A binder for the CRISPR-associated endoribonuclease Cas2 faces a chemically mixed site. A helix lies beside a strand, and together they present charged side chains, hydrophobic patches and bare backbone groups, all of which must give up water to accept a partner.

Cas2 sequence: MKWIIAYDIADKKRLTRAHRYLRNIAIPLQNSTFLFSGSLKALETHFAVLTANLNAKEDDVRAYPLYGKLYNLGQRALPEGILLIDFPETHLARLPENP

Starting nanobody: QVQLVESGGGLVQAGGSLRLSCAASGLTFSTYTMAWFRRAPGKEREFVAAIRGSSGITYYADSVKGRFTISRDHAKNTVSLQMNSLRPEDTAVYYCAALRLALSNRYYAEDEYAYWGQGTRVTVSA

Predicted complex (target, then binder):
């Protein structure tokens, strides 16, 4: 199953630690947003580790299930790692280069 | 249709124990973070305990740590709160709640919860 992990971490040191952890288990999609592939149990276990040293009052971390199609209407390419995972049916599009 | 129904409330003397239960229909506890909140007379609703649906990882408010235990039963689709060493300040209406489908580190915040029971009253006498 696929999950979107999004976060807003107030402290630079906590943010750097969280980002490093997430890069080891998930694929970056954009700033503060990662794609995780795995079971809910695995996600909950990672969530416990990820949040163990966060400030619960200042920091916000969430995960959403990803169902259906993913649309990309921007000019940036998706990360290459996303092509190596078993991804739901996806419609990917880019804006024309000559506006 | 999602329904959460609490039971097990009542009158108990200080130092005593109660076990609350929450039965769900229309959702499966293994996919939700479940929590207990309480509202004392004249006060705002406050977080008591939470349990992650799949892993079973638990969280507690400081005021209840070591006295209360949250647990679940996947087969019965129920969540329970074992309350030991009860004090008069534990007097409240206790509510069962389910987090929105997403995980959140703000398990203590009531606005993160989508589904709520009607509550069960606990009274702890001196």
């Amino acid at each position: 199953m696929k999950w979107i992990i999004a976060y807003d971490i107030a402290d630079k040191k906590r943010l750097t630690r969280a980002h490093r952890y997430l890069r080891n288990i998930a694929i970056p999609l954009q700033n503060s947003t990662f794609l995780f592939s795995g079971s809910l149990k695995a996600l909950e276990t990672h969530f416990a580790v990820l949040t163990a040293n966060l400030n619960a009052k200042e920091d916000d971390v969430r995960a959403y299930p990803l169902y259906g199609k993913l649309y990309n209407l921007g000019q940036r390419a998706l990360p290459e790692g996303i092509l190596l995972i078993d991804f739901p049916e996806t419609h990917l599009a880019r804006l024309p280069e000559n506006p | 249709q999602v329904q959460l129904v609490e039971s097990g409330g009542g009158l108990v003397q200080a130092g005593g124990s109660l076990r609350l239960s929450c039965a769900a229909s229309g959702l499966t506890f293994s996919t939700y973070t479940m929590a207990w909140f309480r509202r004392a007379p004249g006060k705002e609703r406050e977080f008591v305990a939470a349990i992650r649906g799949s892993s079973g990882i638990t969280y507690y408010a400081d005021s209840v740590k070591g006295r209360f235990t949250i647990s679940r039963d996947h087969a019965k689709n129920t969540v329970s709160l074992q309350m030991n060493s009860l004090r008069p300040e534990d007097t409240a209406v206790y509510y069962c709640a389910a987090l929105r489908l997403a995980l959140s580190n703000r398990y203590y915040a009531e606005d993160e919860y989508a589904y709520w029971g009607q509550g069960t009253r606990v009274t702890v006498s001196a």

Numbering is sequential along each chain and follows no antibody scheme. All structures and binding effects here are computed, not measured. Initially, the nanobody's CDR2 loop meets the helix around Cas2 E44, while CDR3 runs along the strand from Cas2 D60 to Y64. Mutations are always in the nanobody, and each variant is compared with the parent sequence, the best design up to that point.

## Variant 1: N105P

N105P is predicted to bind far worse. This CDR3 asparagine hydrogen-bonds to the backbone of Cas2 D59 and V61, and pairs its own backbone with the latter. Proline lacks both the side-chain amide and a backbone NH, which may explain why the variant cannot be placed reliably.

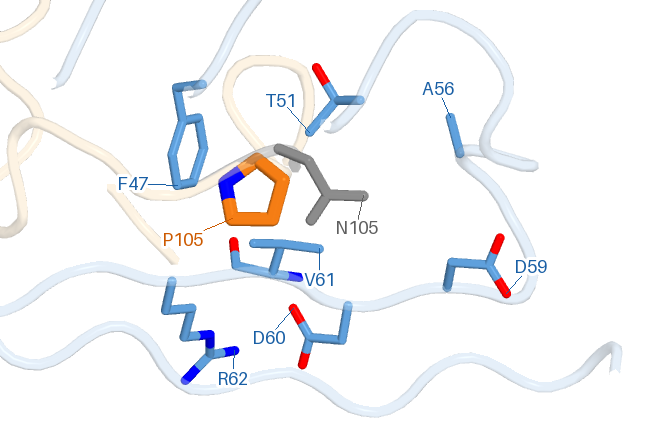
N105P overlaid on the parent pose near Cas2 D59 and V61, with the old side chain gray, the new one orange and target residues blue. In every panel, a dashed line is a polar contact in that particular model; the text goes by what most predictions agree on, which may be fewer bonds.

## Variant 2: R52F

Predicted binding is far better with R52F, which gives the new parent sequence. Both side chains rest against Cas2 E44 from CDR2, but CDR3 now adds contacts: L101 with target R62 and Y64, and A102 with target W3. The ring may let both loops settle more favorably.

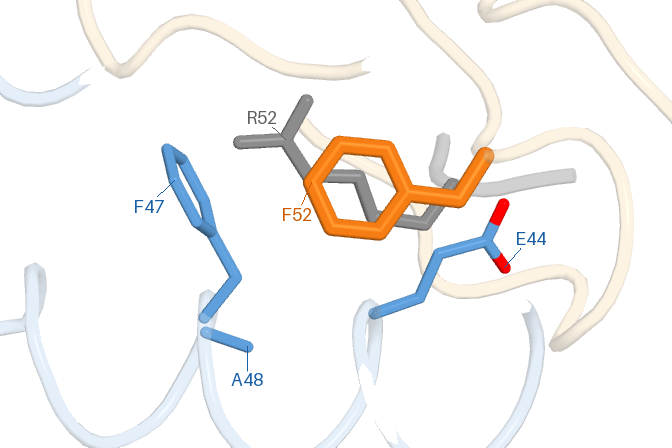
R52F beside Cas2 E44, F47 and A48.

## Variant 3: G26M+T31S+S55R+L103I

G26M+T31S+S55R+L103I is predicted to bind far worse, and no dependable complex emerges. The two CDR1 positions had little contact, whereas S55 hydrogen-bonded to Cas2 E44 and L103 nestled against target L43, E44, F47 and A63. These last two mutations are the likelier causes, though neither is isolated.

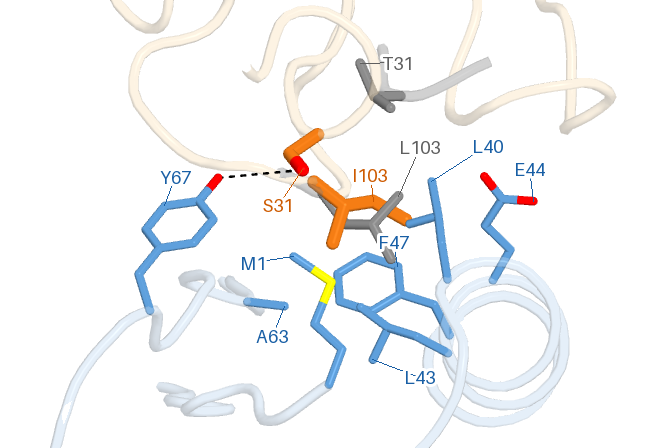
L103I and T31S with Cas2 L40, L43, E44 and F47.

## Variant 4: F52S+G53A

The CDR2 pair F52S+G53A fares far worse in predicted binding. Serine replaces ring packing with a hydrogen bond to Cas2 E44, and alanine keeps glycine's backbone bond to that glutamate. Nanobody I57 loses target A48. The added polar bond apparently cannot offset the other changes.

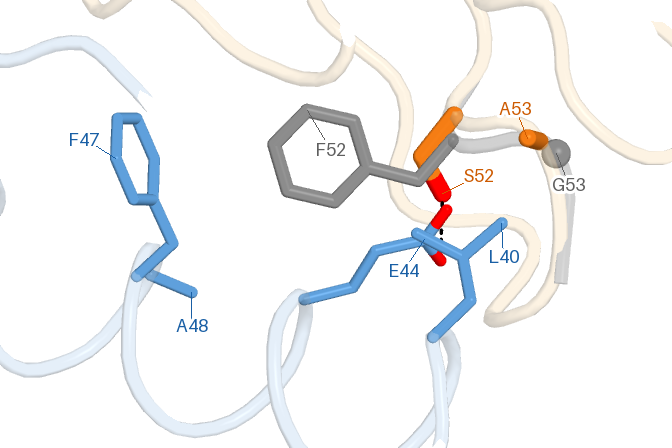
F52S+G53A near Cas2 E44, F47 and A48.

## Variant 5: R100P

With R100P, the nanobody is predicted to bind worse. Neither residue contacts the target steadily, yet CDR3 neighbors L101 and A102 lose their packing against Cas2 R62, Y64 and W3. Proline probably acts indirectly, by reshaping the loop.

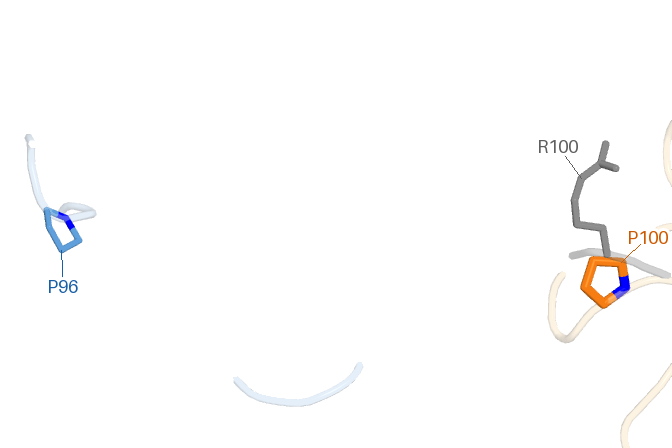
R100P with Cas2 P96.

## Variant 6: S30G+S55A

Far worse binding is predicted for S30G+S55A, which finds no convincing orientation. In CDR1, S30 only grazed Cas2 L40. Alanine at 55 removes a hydroxyl that bonded to target E44, plausibly the greater loss.

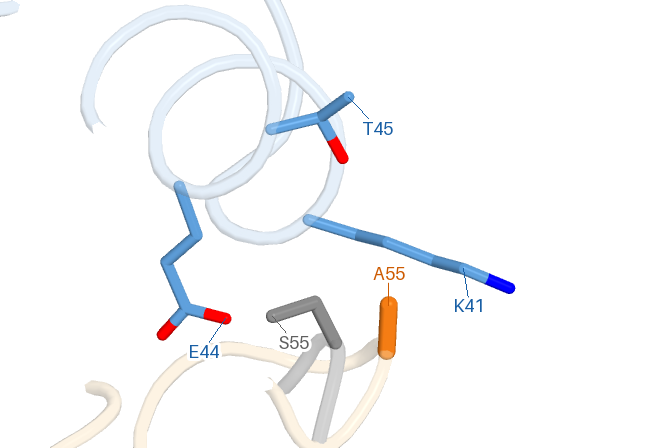
S55A overlaid on the parent pose near Cas2 K41, E44 and T45.

## Variant 7: L99R+L101F+S104T+A109L

The CDR3 combination L99R+L101F+S104T+A109L is predicted to bind worse. R99 brings positive charge near Cas2 R62, and residue 101 moves from target R62 and Y64 to M1, W3, L40 and P65. Despite gains elsewhere, backbone bonds to target E44 and A63 disappear, suggesting that repulsion or a shifted fit outweighs the new packing.

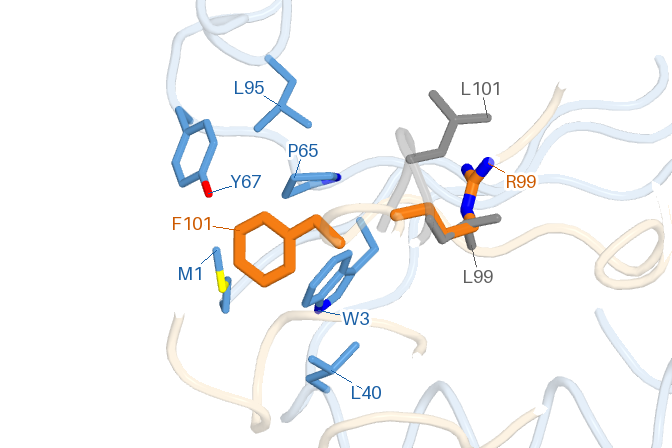
L101F and L99R near Cas2 M1, W3, L40 and P65, with the parent overlaid on the new pose.

## Variant 8: Y32F+L101T+L103R+S104T

Y32F+L101T+L103R+S104T gives far worse predicted binding and no trustworthy placement. Y32 and S104 made little contact, but both CDR3 leucines lay against the target. Putting arginine where L103 met hydrophobic Cas2 L43 and F47 is a likely contributor.

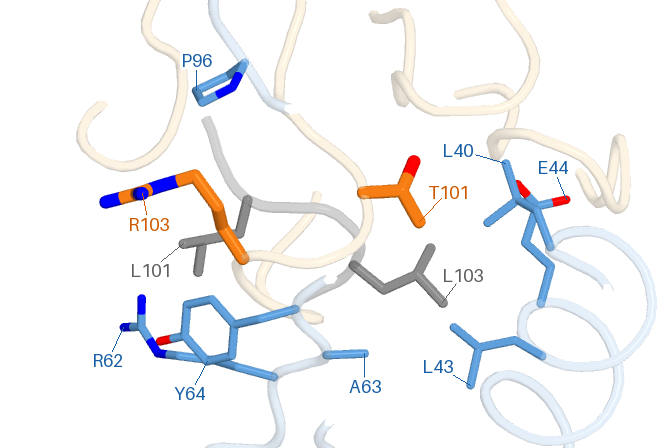
L103R and L101T overlaid on the parent pose near Cas2 L43, R62 and Y64.

## Variant 9: L101F+N105L

L101F+N105L is predicted to bind better and becomes the parent sequence. F101 keeps the contacts with Cas2 R62 and Y64. L105 gives up side-chain hydrogen bonds but retains backbone pairing with target V61 and extends its packing to L54, A56 and D59. Nanobody R106 now bonds to the backbone of target A56 and D59, perhaps compensating.

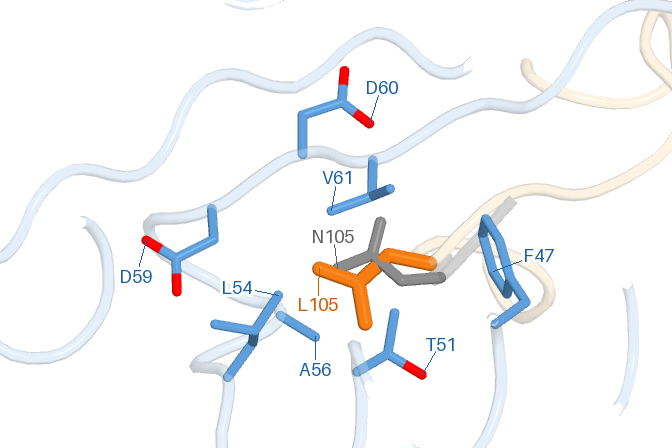
N105L among Cas2 T51, L54, A56 and V61.

## Variant 10: F101L+A102M+S104T+L105N

Better binding is predicted for F101L+A102M+S104T+L105N, which is carried forward as the parent sequence. Both preceding mutations revert: L101 now touches Cas2 P65, and N105 recovers its hydrogen bonds as R106 loses its own. M102 trades alanine's backbone bond to target A63 for packing against R62 and Y64, while T104 remains peripheral. Methionine is a plausible source of the gain, but it is not tested alone.

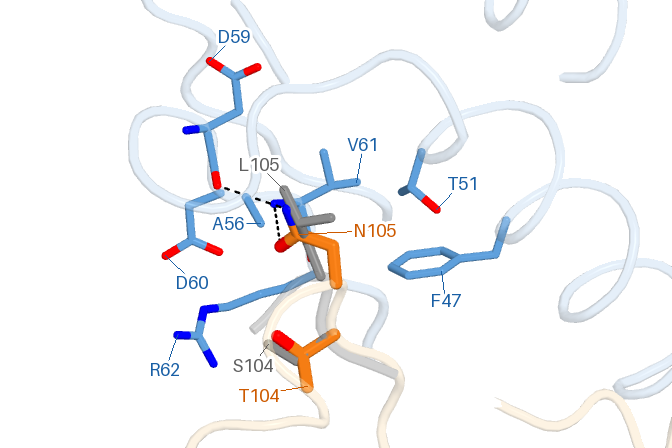
L105N and S104T near Cas2 T51, D59, V61 and R62.

## Variant 11: I57L+N105F

I57L+N105F is predicted to bind far worse. In CDR2, leucine loosens the contact with Cas2 A48. F105 reaches target L54, N55 and A56 but forfeits asparagine's side-chain bonds. Since leucine at 105 was tolerated without those bonds, ring bulk or the change at 57 may matter more.

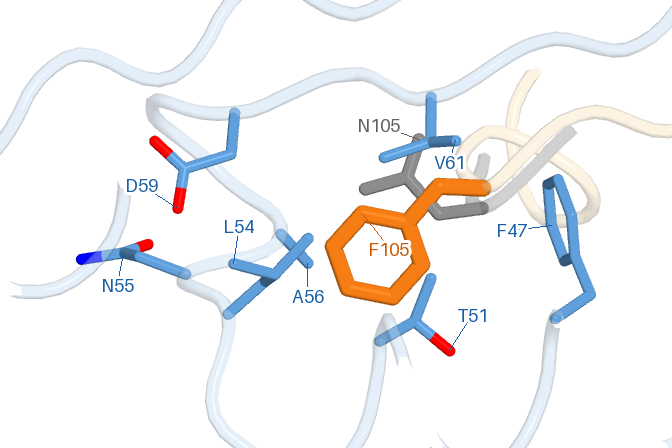
N105F beside Cas2 T51, L54, N55 and A56.

## Variant 12: F52I+G53L

For F52I+G53L, predicted binding is far worse. I52 only brushes Cas2 E44, and nanobody residues 53, 54 and 55 all lose their backbone bonds to it. The CDR2 turn seems unable to cradle the glutamate with these side chains.

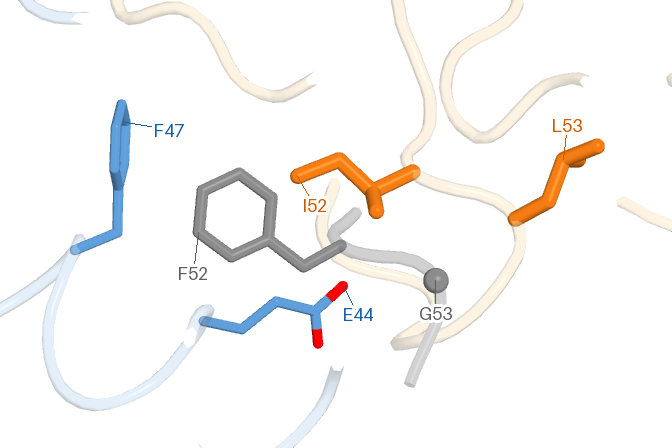
F52I+G53L with Cas2 E44 and F47.

## Variant 13: M102D

M102D is predicted to bind far worse. Aspartate forms a salt bridge with Cas2 R62 and still touches Y64, where methionine lay against both. The ion pair probably fails to repay the cost of dehydrating a carboxylate and losing nonpolar surface.

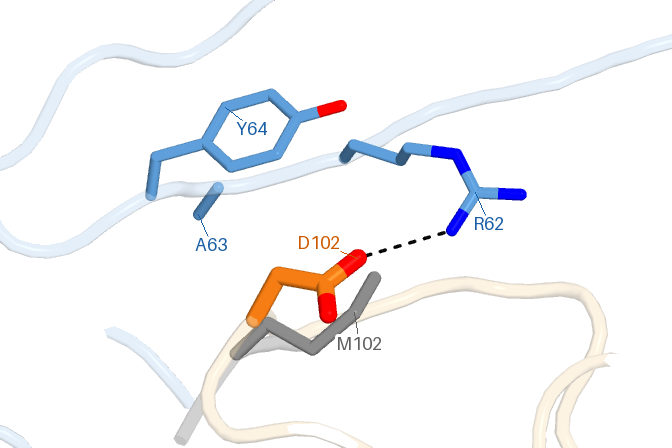
M102D beside Cas2 R62, A63 and Y64.

## Variant 14: T31S+T104S

Predicted binding becomes far worse with T31S+T104S. Each position loses a methyl group. The CDR1 contact with Cas2 L40 weakens, while residue 104 skims target F47, V61 and R62 as before. These small differences do not explain the size of the effect.

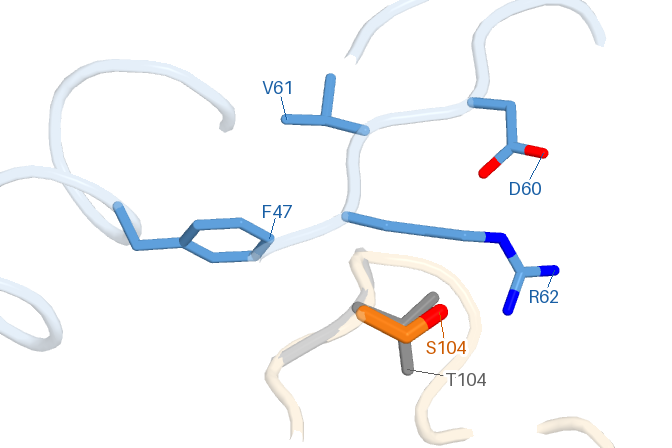
T104S near Cas2 F47, V61 and R62.

## Variant 15: T104N+N105F+Y108G+E112P

T104N+N105F+Y108G+E112P is predicted to bind far worse. F105 packs broadly, but CDR3 loses N105's side-chain bonds, Y108's bond to the Cas2 A56 backbone, and E112's salt bridge with target R62. Extra packing appears a poor exchange for this polar network.

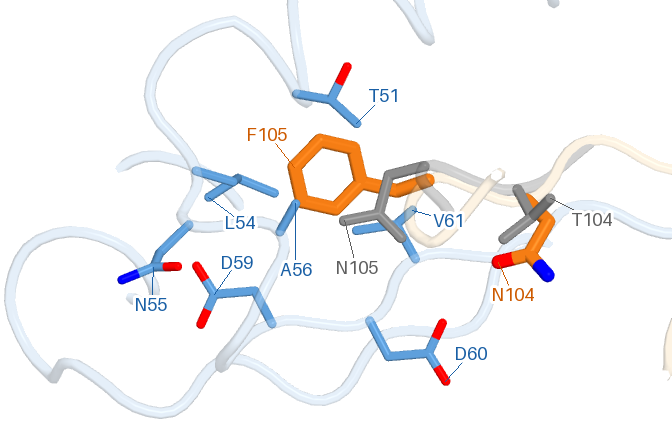
N105F and T104N with Cas2 T51, A56, D60 and V61.

## Variant 16: S55K+L103F+N105L+Y108V

The prediction for S55K+L103F+N105L+Y108V is far worse binding, with no well-defined complex. The hydroxyls that bonded to Cas2 E44 and A56 are gone, and a ring at 103 may crowd target L43 and F47. N105L, tolerated earlier, is a less likely cause.

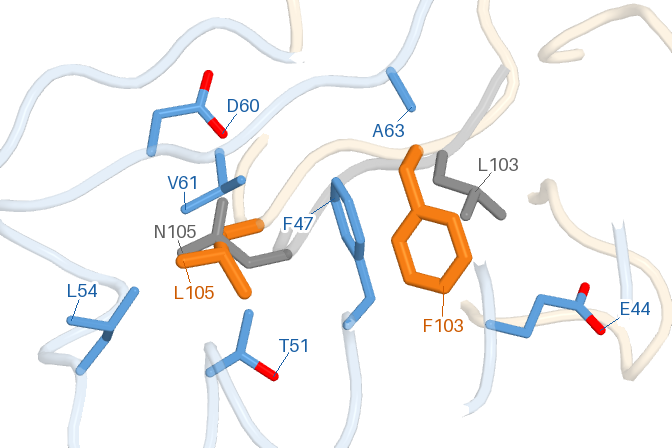
N105L and L103F near Cas2 E44, F47, T51 and V61.

## Variant 17: S54N+I57W

S54N+I57W is predicted to bind far worse. In CDR2, residue 54 still meets Cas2 L40, K41 and E44, and residue 57 still meets target A48. Both side chains are larger, but the contacts leave the result unexplained.

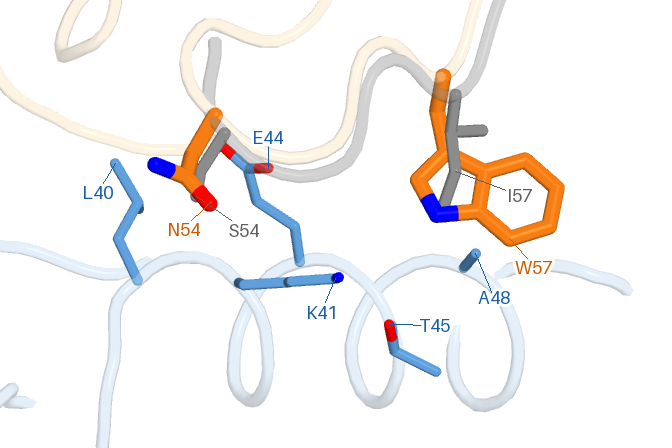
S54N+I57W along Cas2 L40, K41, E44 and A48.

## Variant 18: T31W+S55E

With T31W+S55E, far worse binding is predicted. Residue 31 leaves Cas2 L40 for P65 and Y67, and nanobody residues 52, 53 and 55 lose their hold on target E44. Repulsion between the glutamates, the bulky tryptophan, or both may displace CDR2.

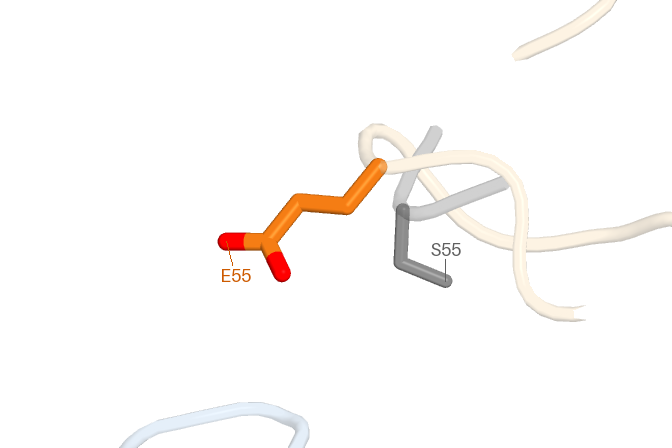
S55E, with the parent overlaid on the new pose.

## The resulting design

Variant 10 is the best overall. It differs from the starting nanobody by R52F+A102M+S104T and is predicted to bind far better.

Its sequence: QVQLVESGGGLVQAGGSLRLSCAASGLTFSTYTMAWFRRAPGKEREFVAAIFGSSGITYYADSVKGRFTISRDHAKNTVSLQMNSLRPEDTAVYYCAALRLMLTNRYYAEDEYAYWGQGTRVTVSA

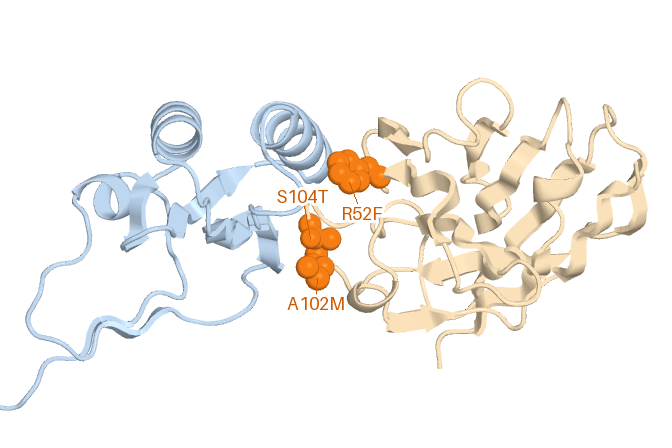
The whole complex, with Cas2 pale blue, the nanobody pale orange and the side chains of R52F+A102M+S104T as orange spheres.

## What Cas2 asks of a binder

At the helix, the predictions favor a compact CDR2 turn, G53, S54 and S55, that surrounds Cas2 E44 with backbone and hydroxyl hydrogen bonds. Phenylalanine at 52 is the one gain shown by a single mutation. On either side, nanobody T31 and I57 cover target L40 and A48.

Along the strand, they favor backbone pairing from nanobody residues 103 and 105 to Cas2 A63 and V61. Leucine suits 103, against target L43 and F47, and flexible, nonpolar methionine suits 102, over target R62 and Y64. Position 105 accepts asparagine or, in one combination, leucine. The favored design also has threonine at 104, with Y108 and E112 supplying polar contacts.

Proline at 100 or 105 and aspartate at 102 each lower predicted binding on their own. Combined mutations also argue, less directly, against charge at 55 or 103, extra bulk in the CDR2 turn and phenylalanine at 105. An added hydrogen bond, salt bridge or patch of packing is best avoided when it comes at the expense of either loop's fit.